User: The target is an ArsR family transcriptional regulator from Turicibacter: MSKEEMIVDLFKCIGNPTRYKILKVLCERPLCVNKLNEAVGYSQPNISQHLKLMRMSGIVTCSKNGMNICYQIADDDIIKLLELAEDIVLKQRNRT

The starting binder is an antibody Fv: VH: EVQLVESGGGLVKPGGSLKLSCAASGFTFSDYYMSWVRQTPEKRLEWVAMITFYRKKKYYPDSVKGRFTISRDNAKNTLYLQMSSLRSEDTAMYYCARTTQQKGLEYWGQGTLVTVSS VL: DIQMTQSPASQSASLGESVTITCLASQTILNFLAWYQQKPGKSPQLLIYAADNLADGVPSRFSGSGSGTKFSFKISSLQAEDFVSYYCQQYADHPWTFGGGTKLEIK

In silico complex, binder last:
Amino acid sequence: MSKEEMIVDLFKCIGNPTRYKILKVLCERPLCVNKLNEAVGYSQPNISQHLKLMRMSGIVTCSKNGMNICYQIADDDIIKLLELAEDIVLKQRNRT
Amino acid sequence: EVQLVESGGGLVKPGGSLKLSCAASGFTFSDYYMSWVRQTPEKRLEWVAMITFYRKKKYYPDSVKGRFTISRDNAKNTLYLQMSSLRSEDTAMYYCARTTQQKGLEYWGQGTLVTVSS
Amino acid sequence: DIQMTQSPASQSASLGESVTITCLASQTILNFLAWYQQKPGKSPQLLIYAADNLADGVPSRFSGSGSGTKFSFKISSLQAEDFVSYYCQQYADHPWTFGGGTKLEIK
């Protein structure tokens, strides 16, 4: 897979409303799946499938804690990317 | 060389206000979270504020929430702590620290002393 | 809030010996635990992050282990400069919290 294709896949992963919500929660702290379901809202279906896609894209990592699988942001640069994206949107809404 | 230099500490009466500053050099300031950590006379350490790269999120423990405000000026490489409604239990050495979620409190300044007494 | 229980509060040892300090978290913090050294009159300095990673420039005689709720910090072959204070700290969830510290004293 080319570097360009990997970058596009990264943005496609982030550009999903459910995965964006999961990312925002994980930016605050790492969470195990049960706590993550609670934080994102039990009305969000297929959280496990979304977490799998996010792990496969490299934006989160997971580890086992007893019987629970816990997730964290893979790199602070992902958090920085999300903060910059918010700045871009806010600037557009606020017009100079 | 990473340098963090705190200033603005001093003696203040209960109910008073004080603004601390932390001048940063030797690294790209906007690439890091920044924190304030205090150490009481009993040598207990307490994390009291953290701010993200671009001031989007600020975090505080309940002990200071509503009384302390962290801020940063990335153009001046400076971190601030505005303290108000000060209490005797706020007496401590206040450190600023370069922070990442991966490594915690990586580098600490030398501290500035805040004494709150009548 | 996540409480960090650090033990012992003080420890005596001789040069060349090894010591172990422990921290217990009131709930899982995964591997988000740091160890700091503080010399008298100085600020704390990071020794270990993510439970078992040495910070840059830290001698290999320092090590950390553990995950979840139970963590250990070990100094092998104690040097004179090691008889100072040590703190653990969790950075898994807000507010970030410290252990009560351990003062290491020479016999």
């Amino acid at each position: 897979m080319s570097k360009e294709e990997m970058i596009v896949d990264l943005f496609k992963c982030i550009g999903n409303p459910t995965r964006y919500k999961i990312l925002k929660v994980l930016c605050e702290r790492p969470l195990c799946v049960n706590k993550l379901n609670e934080a994102v809202g039990y009305s969000q279906p297929n959280i496990s499938q979304h977490l799998k896609l996010m792990r496969m894209s490299g934006i989160v990592t997971c580890s086992k804690n007893g019987m629970n699988i816990c997730y964290q942001i893979a790199d602070d640069d992902i958090i920085k990317l999300l903060e910059l994206a918010e700045d871009i949107v806010l600037k557009q809404r606020n017009r100079t | 060389e990473v340098q963090l230099v705190e200033s603005g500490g001093g003696l203040v009466k209960p109910g008073g206000s004080l603004k601390l500053s932390c001048a940063a050099s030797g690294f790209t300031f906007s690439d890091y979270y920044m924190s304030w950590v205090r150490q009481t006379p009993e040598k207990r350490l307490e994390w009291v504020a953290m701010i993200t790269f671009y001031r989007k999120k600020k975090y505080y423990p309940d002990s200071v929430k509503g009384r302390f405000t962290i801020s940063r000026d990335n153009a001046k490489n400076t971190l601030y702590l505005q303290m108000s409604s000060l209490r005797s239990e706020d007496t401590a050495m206040y450190y600023c620290a370069r922070t990442t979620q991966q490594k915690g409190l990586e580098y600490w300044g030398q501290g500035t002393l805040v004494t709150v007494s009548s | 809030d996540i409480q960090m229980t650090q033990s012992p509060a003080s420890q005596s040892a001789s040069l060349g010996e090894s010591v172990t300090i422990t921290c217990l978290a009131s709930q899982t913090i995964l591997n988000f635990l740091a160890w700091y050294q503080q010399k008298p009159g100085k600020s704390p300095q990071l020794l270990i992050y993510a439970a078992d990673n040495l910070a840059d420039g830290v001698p290999s005689r320092f090590s950390g282990s553990g995950s979840g709720t139970k963590f250990s910090f070990k100094i092998s072959s104690l040097q004179a400069e090691d008889f100072v204070s040590y703190y653990c700290q969790q950075y898994a969830d807000h507010p970030w919290t410290f252990g009560g510290g351990t003062k290491l004293e020479i016999k």

Where does it sit?

Advisor: The heavy chain meets the target's helical Asp76 to Asp87 stretch and Glu28, while the light chain covers Arg29, Pro30 and nearby strands. Numbering is sequential along each chain. Antibody residues are marked heavy or light; all others are the target's. Structures and binding effects here are model predictions, and experiments might disagree.

User: Which way does heavy glutamine 101 to arginine shift affinity?

Advisor: Upward; predicted affinity rises. Glutamine hydrogen-bonds to the Cys27 backbone and, through its own backbone, to Asp76. Arginine keeps both, reaches the Leu26 backbone and packs against Asp76. Its length and charge probably suit this acidic area. This becomes the working design.

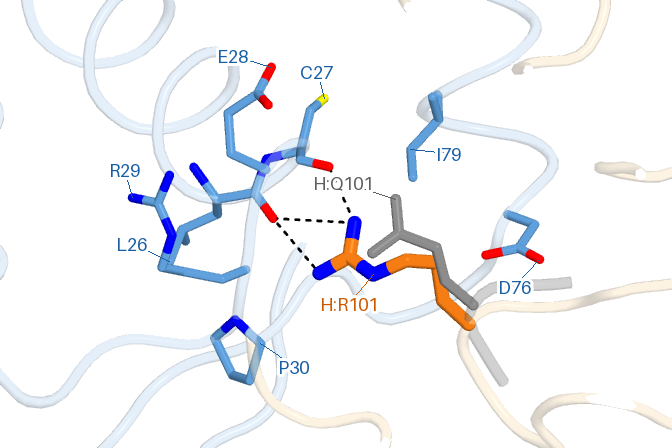
Heavy glutamine 101 to arginine near Leu26, Cys27 and Asp76, with the old side chain gray, the new orange and target residues blue. Dashes in these pictures mark polar contacts in a single prediction; the discussion ignores those that don't recur across predictions.

User: Which binds more tightly, the working design or a variant with heavy aspartate 31 to leucine?

Advisor: The working design, by a wide predicted margin. Aspartate forms a salt bridge with Lys80, which leucine cannot do. The variant has no reliable modelled placement, so its contacts are unknown.

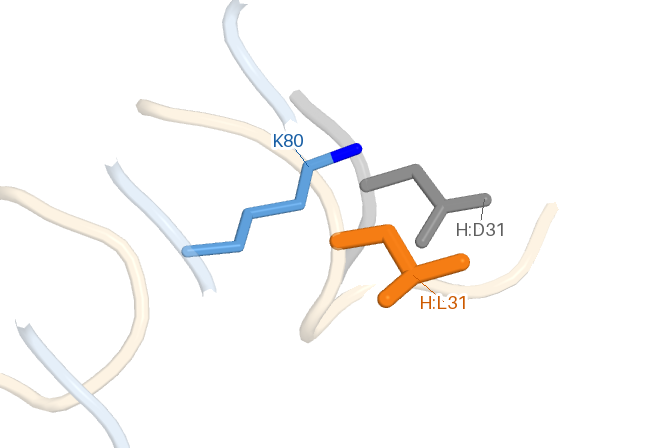
Heavy aspartate 31 to leucine beside Lys80.

User: Does light phenylalanine 32 to tyrosine make a better or worse binder?

Advisor: Neither; predicted binding stays comparable. Both rings rest on Pro30, and tyrosine trades packing against Gln72 for a hydrogen bond to it, apparently an even exchange. Phenylalanine stays.

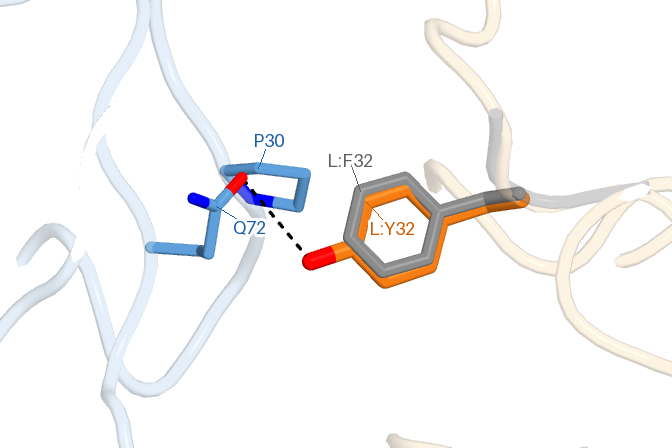
Light phenylalanine 32 to tyrosine beside Pro30 and Gln72.

User: Light leucine 30 to valine: tighter, looser or the same?

Advisor: Looser, in the prediction. Leucine spans Pro30, Asn65 and Cys70, whereas valine reaches only Cys70, probably because it is shorter. Leucine stays.

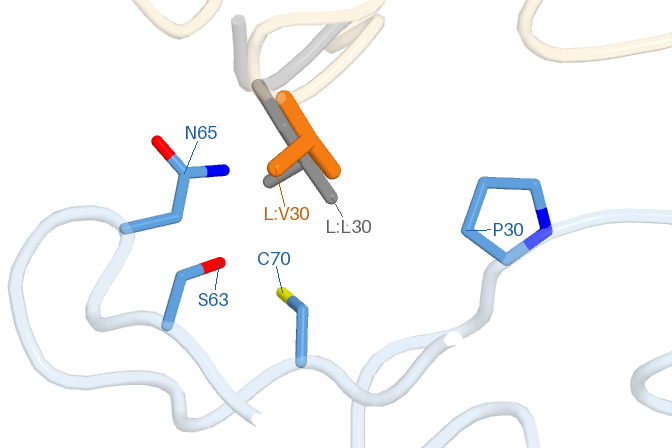
Light leucine 30 to valine near Pro30, Asn65 and Cys70.

User: Where does light aspartate 93 to alanine send affinity?

Advisor: Downward; affinity is expected to drop. Both residues pack against Arg29, but alanine lacks the charge behind the salt bridge seen there in the starting design. That may be the cost, and aspartate is retained.

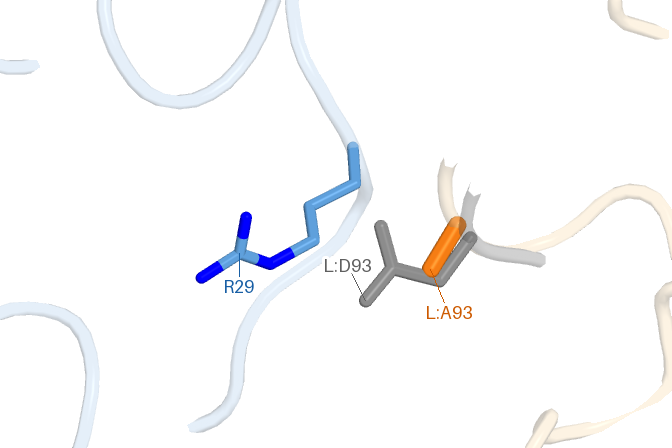
Light aspartate 93 to alanine beside Arg29.

User: How does light alanine 92 to tyrosine compare with the working design?

Advisor: The variant is predicted to bind more tightly. Alanine only grazes Arg29 and Pro30; tyrosine packs against both and hydrogen-bonds to the Pro30 backbone. The ring seems to fill unused space, although light Leu30 loses touch with Pro30. Heavy Arg101 also trades its Cys27 bond for a salt bridge with Asp76. The mutation carries forward.

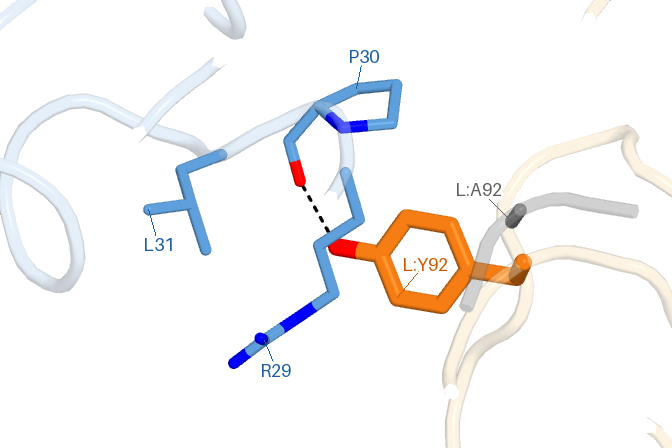
Light alanine 92 to tyrosine beside Arg29 and Pro30.

User: Is the binder better or worse with heavy phenylalanine 53 to leucine plus light leucine 30 to isoleucine?

Advisor: Much worse, as computed. Heavy Phe53 lies against Asp76, Ile79 and Lys80, and light Leu30 against Asn65. Losing the broad ring or moving the branch point could spoil either fit, but the variant cannot be placed with confidence and the effects are inseparable. Neither is kept.

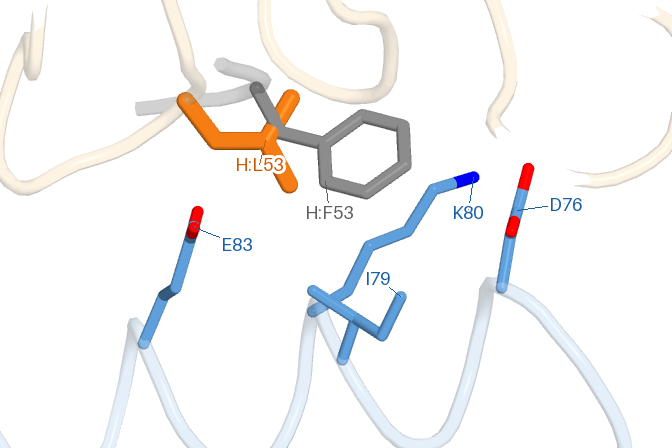
Heavy phenylalanine 53 to leucine near Asp76, Ile79 and Lys80.

User: What is the verdict on light leucine 30 to alanine?

Advisor: Far looser predicted binding. Leucine packs against Asn65, which alanine hardly reaches. Together with valine, this suggests the position needs length. Leucine remains.

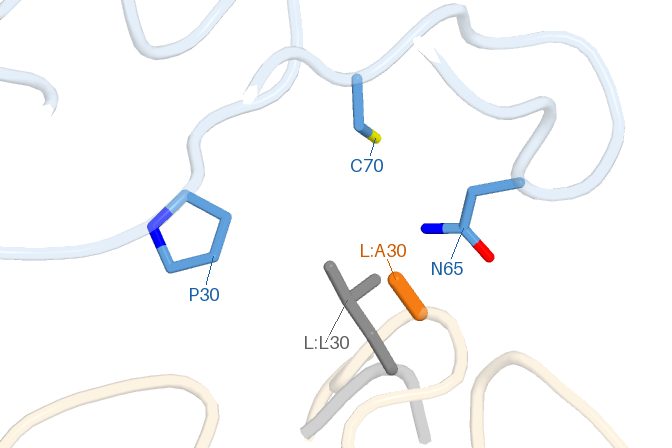
Light leucine 30 to alanine near Pro30, Asn65 and Cys70.

User: Which way does affinity move with heavy tyrosine 33 to methionine and light aspartate 93 to serine?

Advisor: Down, according to the prediction. Methionine packs against Ile79, which tyrosine only brushes, but serine replaces the salt bridge and packing at Arg29 with a hydrogen bond. Lost charge would fit the earlier alanine result, though this step changes two things. Both are dropped.

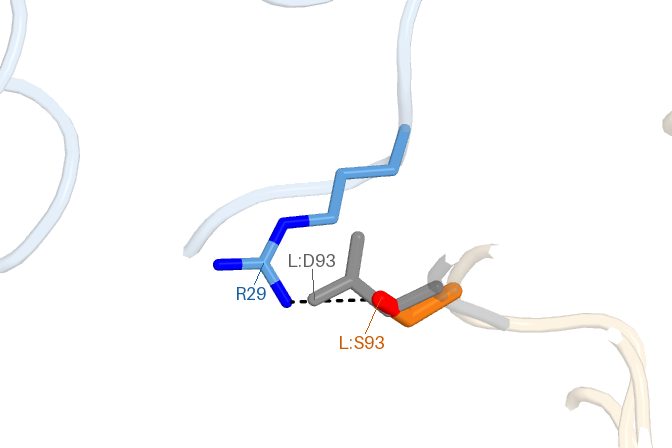
Light aspartate 93 to serine beside Arg29.

User: Which holds tighter, the working design or one with heavy arginine 101 to histidine and heavy glutamine 102 to glycine?

Advisor: The working design, by a large computed margin. Arginine's salt bridge to Asp76 and packing on Ile79 give way to glancing contacts, and glycine loses glutamine's hydrogen bond to Asp76. The loop seems to lose its grip, so neither is adopted.

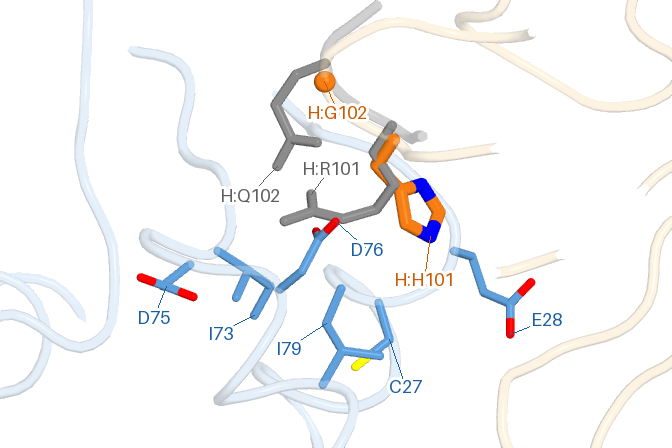
Heavy arginine 101 to histidine and glutamine 102 to glycine near Cys27, Asp76 and Ile79.

User: Do heavy tyrosine 59 to phenylalanine and light tyrosine 92 to phenylalanine make a better or worse binder?

Advisor: A worse one, as modelled. Without their hydroxyls, heavy 59 loses its hydrogen bond to Glu28 and light 92 its bond to the Pro30 backbone. The rings still pack on those residues, though light 92 leaves Arg29. Either loss could matter, and both tyrosines stay.

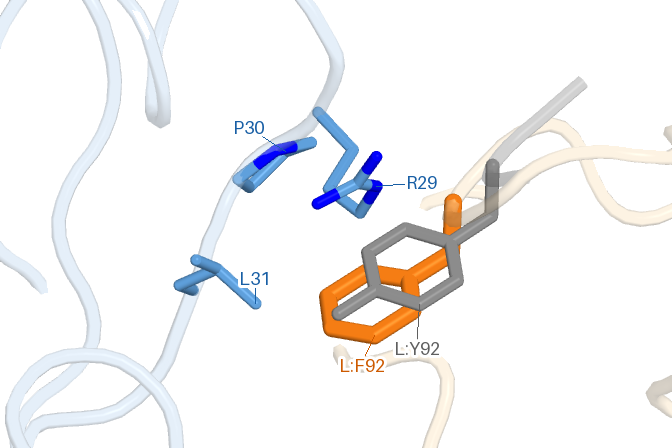
Light tyrosine 92 to phenylalanine beside Arg29 and Pro30.

User: Heavy tyrosine 33 to histidine with light tyrosine 92 to phenylalanine: tighter, looser or the same?

Advisor: About the same, in the prediction. Histidine gains packing on Ile79, while light 92 loses the same contacts as before. This hints that heavy Tyr59's hydroxyl matters more in the previous step, unless histidine compensates here. The working design stands.

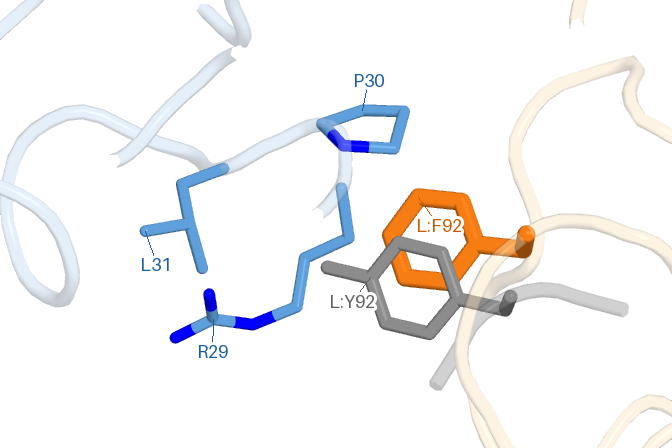
Light tyrosine 92 to phenylalanine near Arg29, Pro30 and Leu31.

User: How does affinity shift with heavy serine 30 to aspartate and heavy arginine 55 to alanine?

Advisor: Upward; it is predicted to rise. Serine just brushes Lys80, whereas the aspartate hydrogen-bonds to it through its backbone. Heavy 55 scarcely meets Glu83 before or after. A more negative charge near Lys80 may help, but the contacts explain little and neither mutation is isolated. Both join the working design.

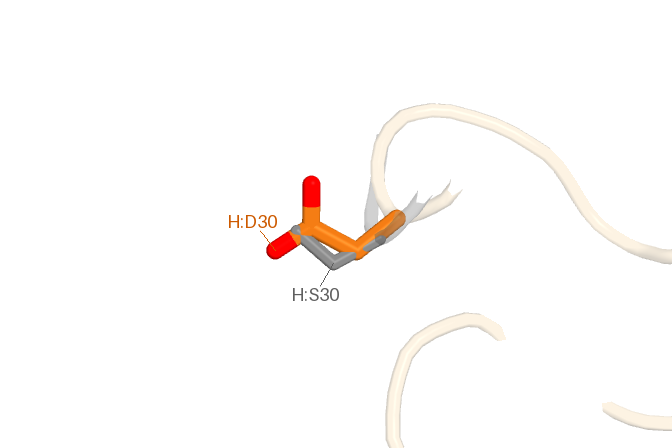
Heavy serine 30 to aspartate, with no target residue close enough to be drawn.

User: How does heavy tyrosine 33 to methionine alone compare with the working design?

Advisor: They look equivalent in predicted binding. Methionine packs against Ile79, but heavy Arg101 gives up that contact and rearranges its bonds, perhaps cancelling the gain. Tyrosine stays. This also points to light Ser93 as the likelier cause of the earlier paired loss.

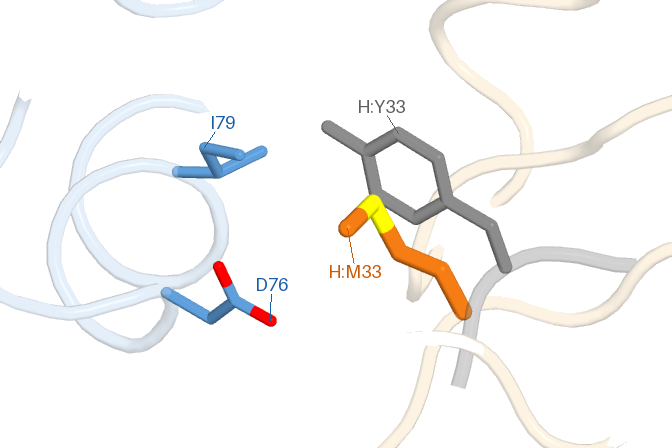
Heavy tyrosine 33 to methionine beside Asp76 and Ile79.

User: Does heavy arginine 101 to tyrosine give a better or worse binder?

Advisor: A far worse one, by prediction. The Asp76 salt bridge and Ile79 packing vanish, and the ring only skims Cys27, Glu28, Asp76 and Ile79. Bulk apparently cannot replace a flexible, charged hydrogen-bond donor, so arginine remains.

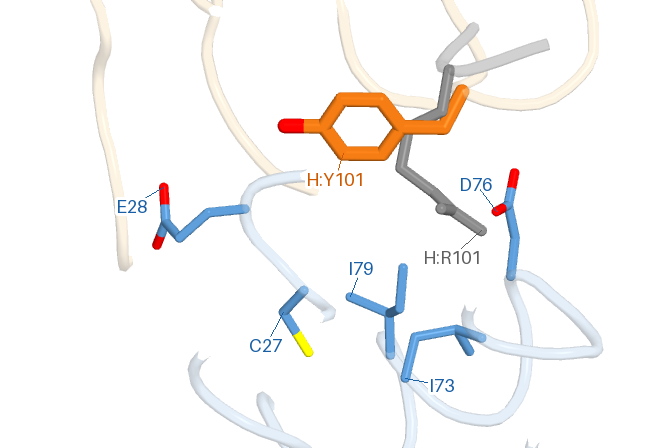
Heavy arginine 101 to tyrosine near Cys27, Glu28, Asp76 and Ile79.

User: What is the verdict on three heavy mutations: tyrosine 54 to serine, arginine 101 to histidine and glutamine 102 to arginine?

Advisor: Much looser computed binding. Serine hydrogen-bonds to Glu83 but loses tyrosine's packing across Lys80, Glu83 and Leu84. Histidine bonds to Asp76 without the salt bridge, and heavy Arg102 loses glutamine's bond there. Moving the charge one position does not rescue this combination, though no single cause is isolated. None is kept.

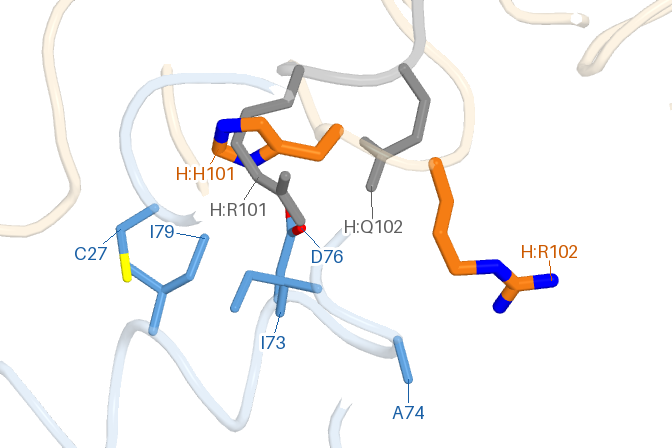
Heavy arginine 101 to histidine and glutamine 102 to arginine near Asp76 and Ile79.

User: Which way does affinity go with heavy tyrosine 33 to methionine, heavy threonine 100 to lysine and light asparagine 31 to lysine?

Advisor: Up; predicted affinity rises. Methionine now packs against both Asp76 and Ile79. Heavy Lys100 grazes Asp76, where threonine has no steady contact, and light 31 has none in either form. Heavy Arg101 loses its salt bridge but regains a backbone bond to Asp76. Since methionine alone is neutral, the lysines probably contribute, perhaps through longer-range attraction to acidic residues. All three carry forward.

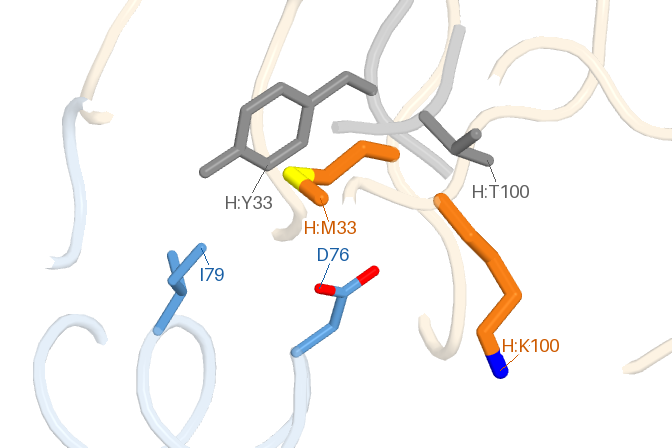
Heavy tyrosine 33 to methionine and threonine 100 to lysine near Asp76 and Ile79.

User: Which design is best overall?

Advisor: That last one, predicted to bind far better than the start, with a confidently modelled interface: VH: EVQLVESGGGLVKPGGSLKLSCAASGFTFDDYMMSWVRQTPEKRLEWVAMITFYAKKKYYPDSVKGRFTISRDNAKNTLYLQMSSLRSEDTAMYYCARTKRQKGLEYWGQGTLVTVSS VL: DIQMTQSPASQSASLGESVTITCLASQTILKFLAWYQQKPGKSPQLLIYAADNLADGVPSRFSGSGSGTKFSFKISSLQAEDFVSYYCQQYYDHPWTFGGGTKLEIK

It carries heavy Asp30, Met33, Ala55, Lys100 and Arg101, and light Lys31 and Tyr92.

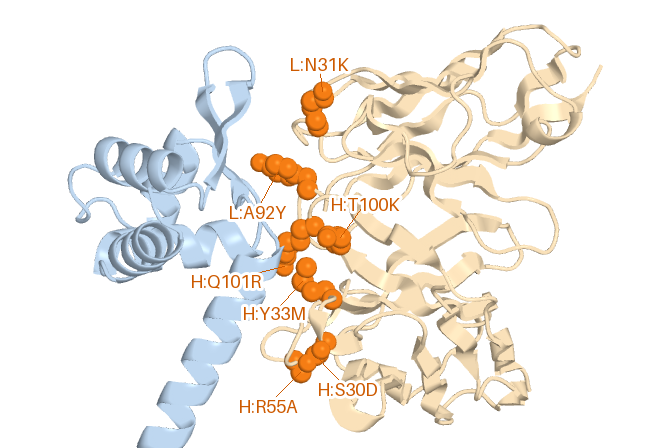
The final complex, target pale blue and binder pale orange, with side chains that differ from the start as orange spheres.

User: What does this target want from a binder?

Advisor: The predictions favor matched charges: arginine at heavy 101 between the Cys27 backbone and Asp76, aspartate at heavy 31 for Lys80, and aspartate at light 93 for Arg29. Heavy Lys56 and Lys57 pair with Asp87 and Glu28, though neither is varied.

They also favor a large ring at light 92 over Pro30 and leucine's reach at light 30. Heavy Phe53 and Tyr54 on the helix and heavy Tyr59 at Glu28 look worth keeping, on evidence from combined mutations only. Heavy 33 and light 32 appear more tolerant.

The changes to avoid, by these predictions, are neutralizing heavy Asp31 or light Asp93, shortening light Leu30 and putting a ring at heavy 101.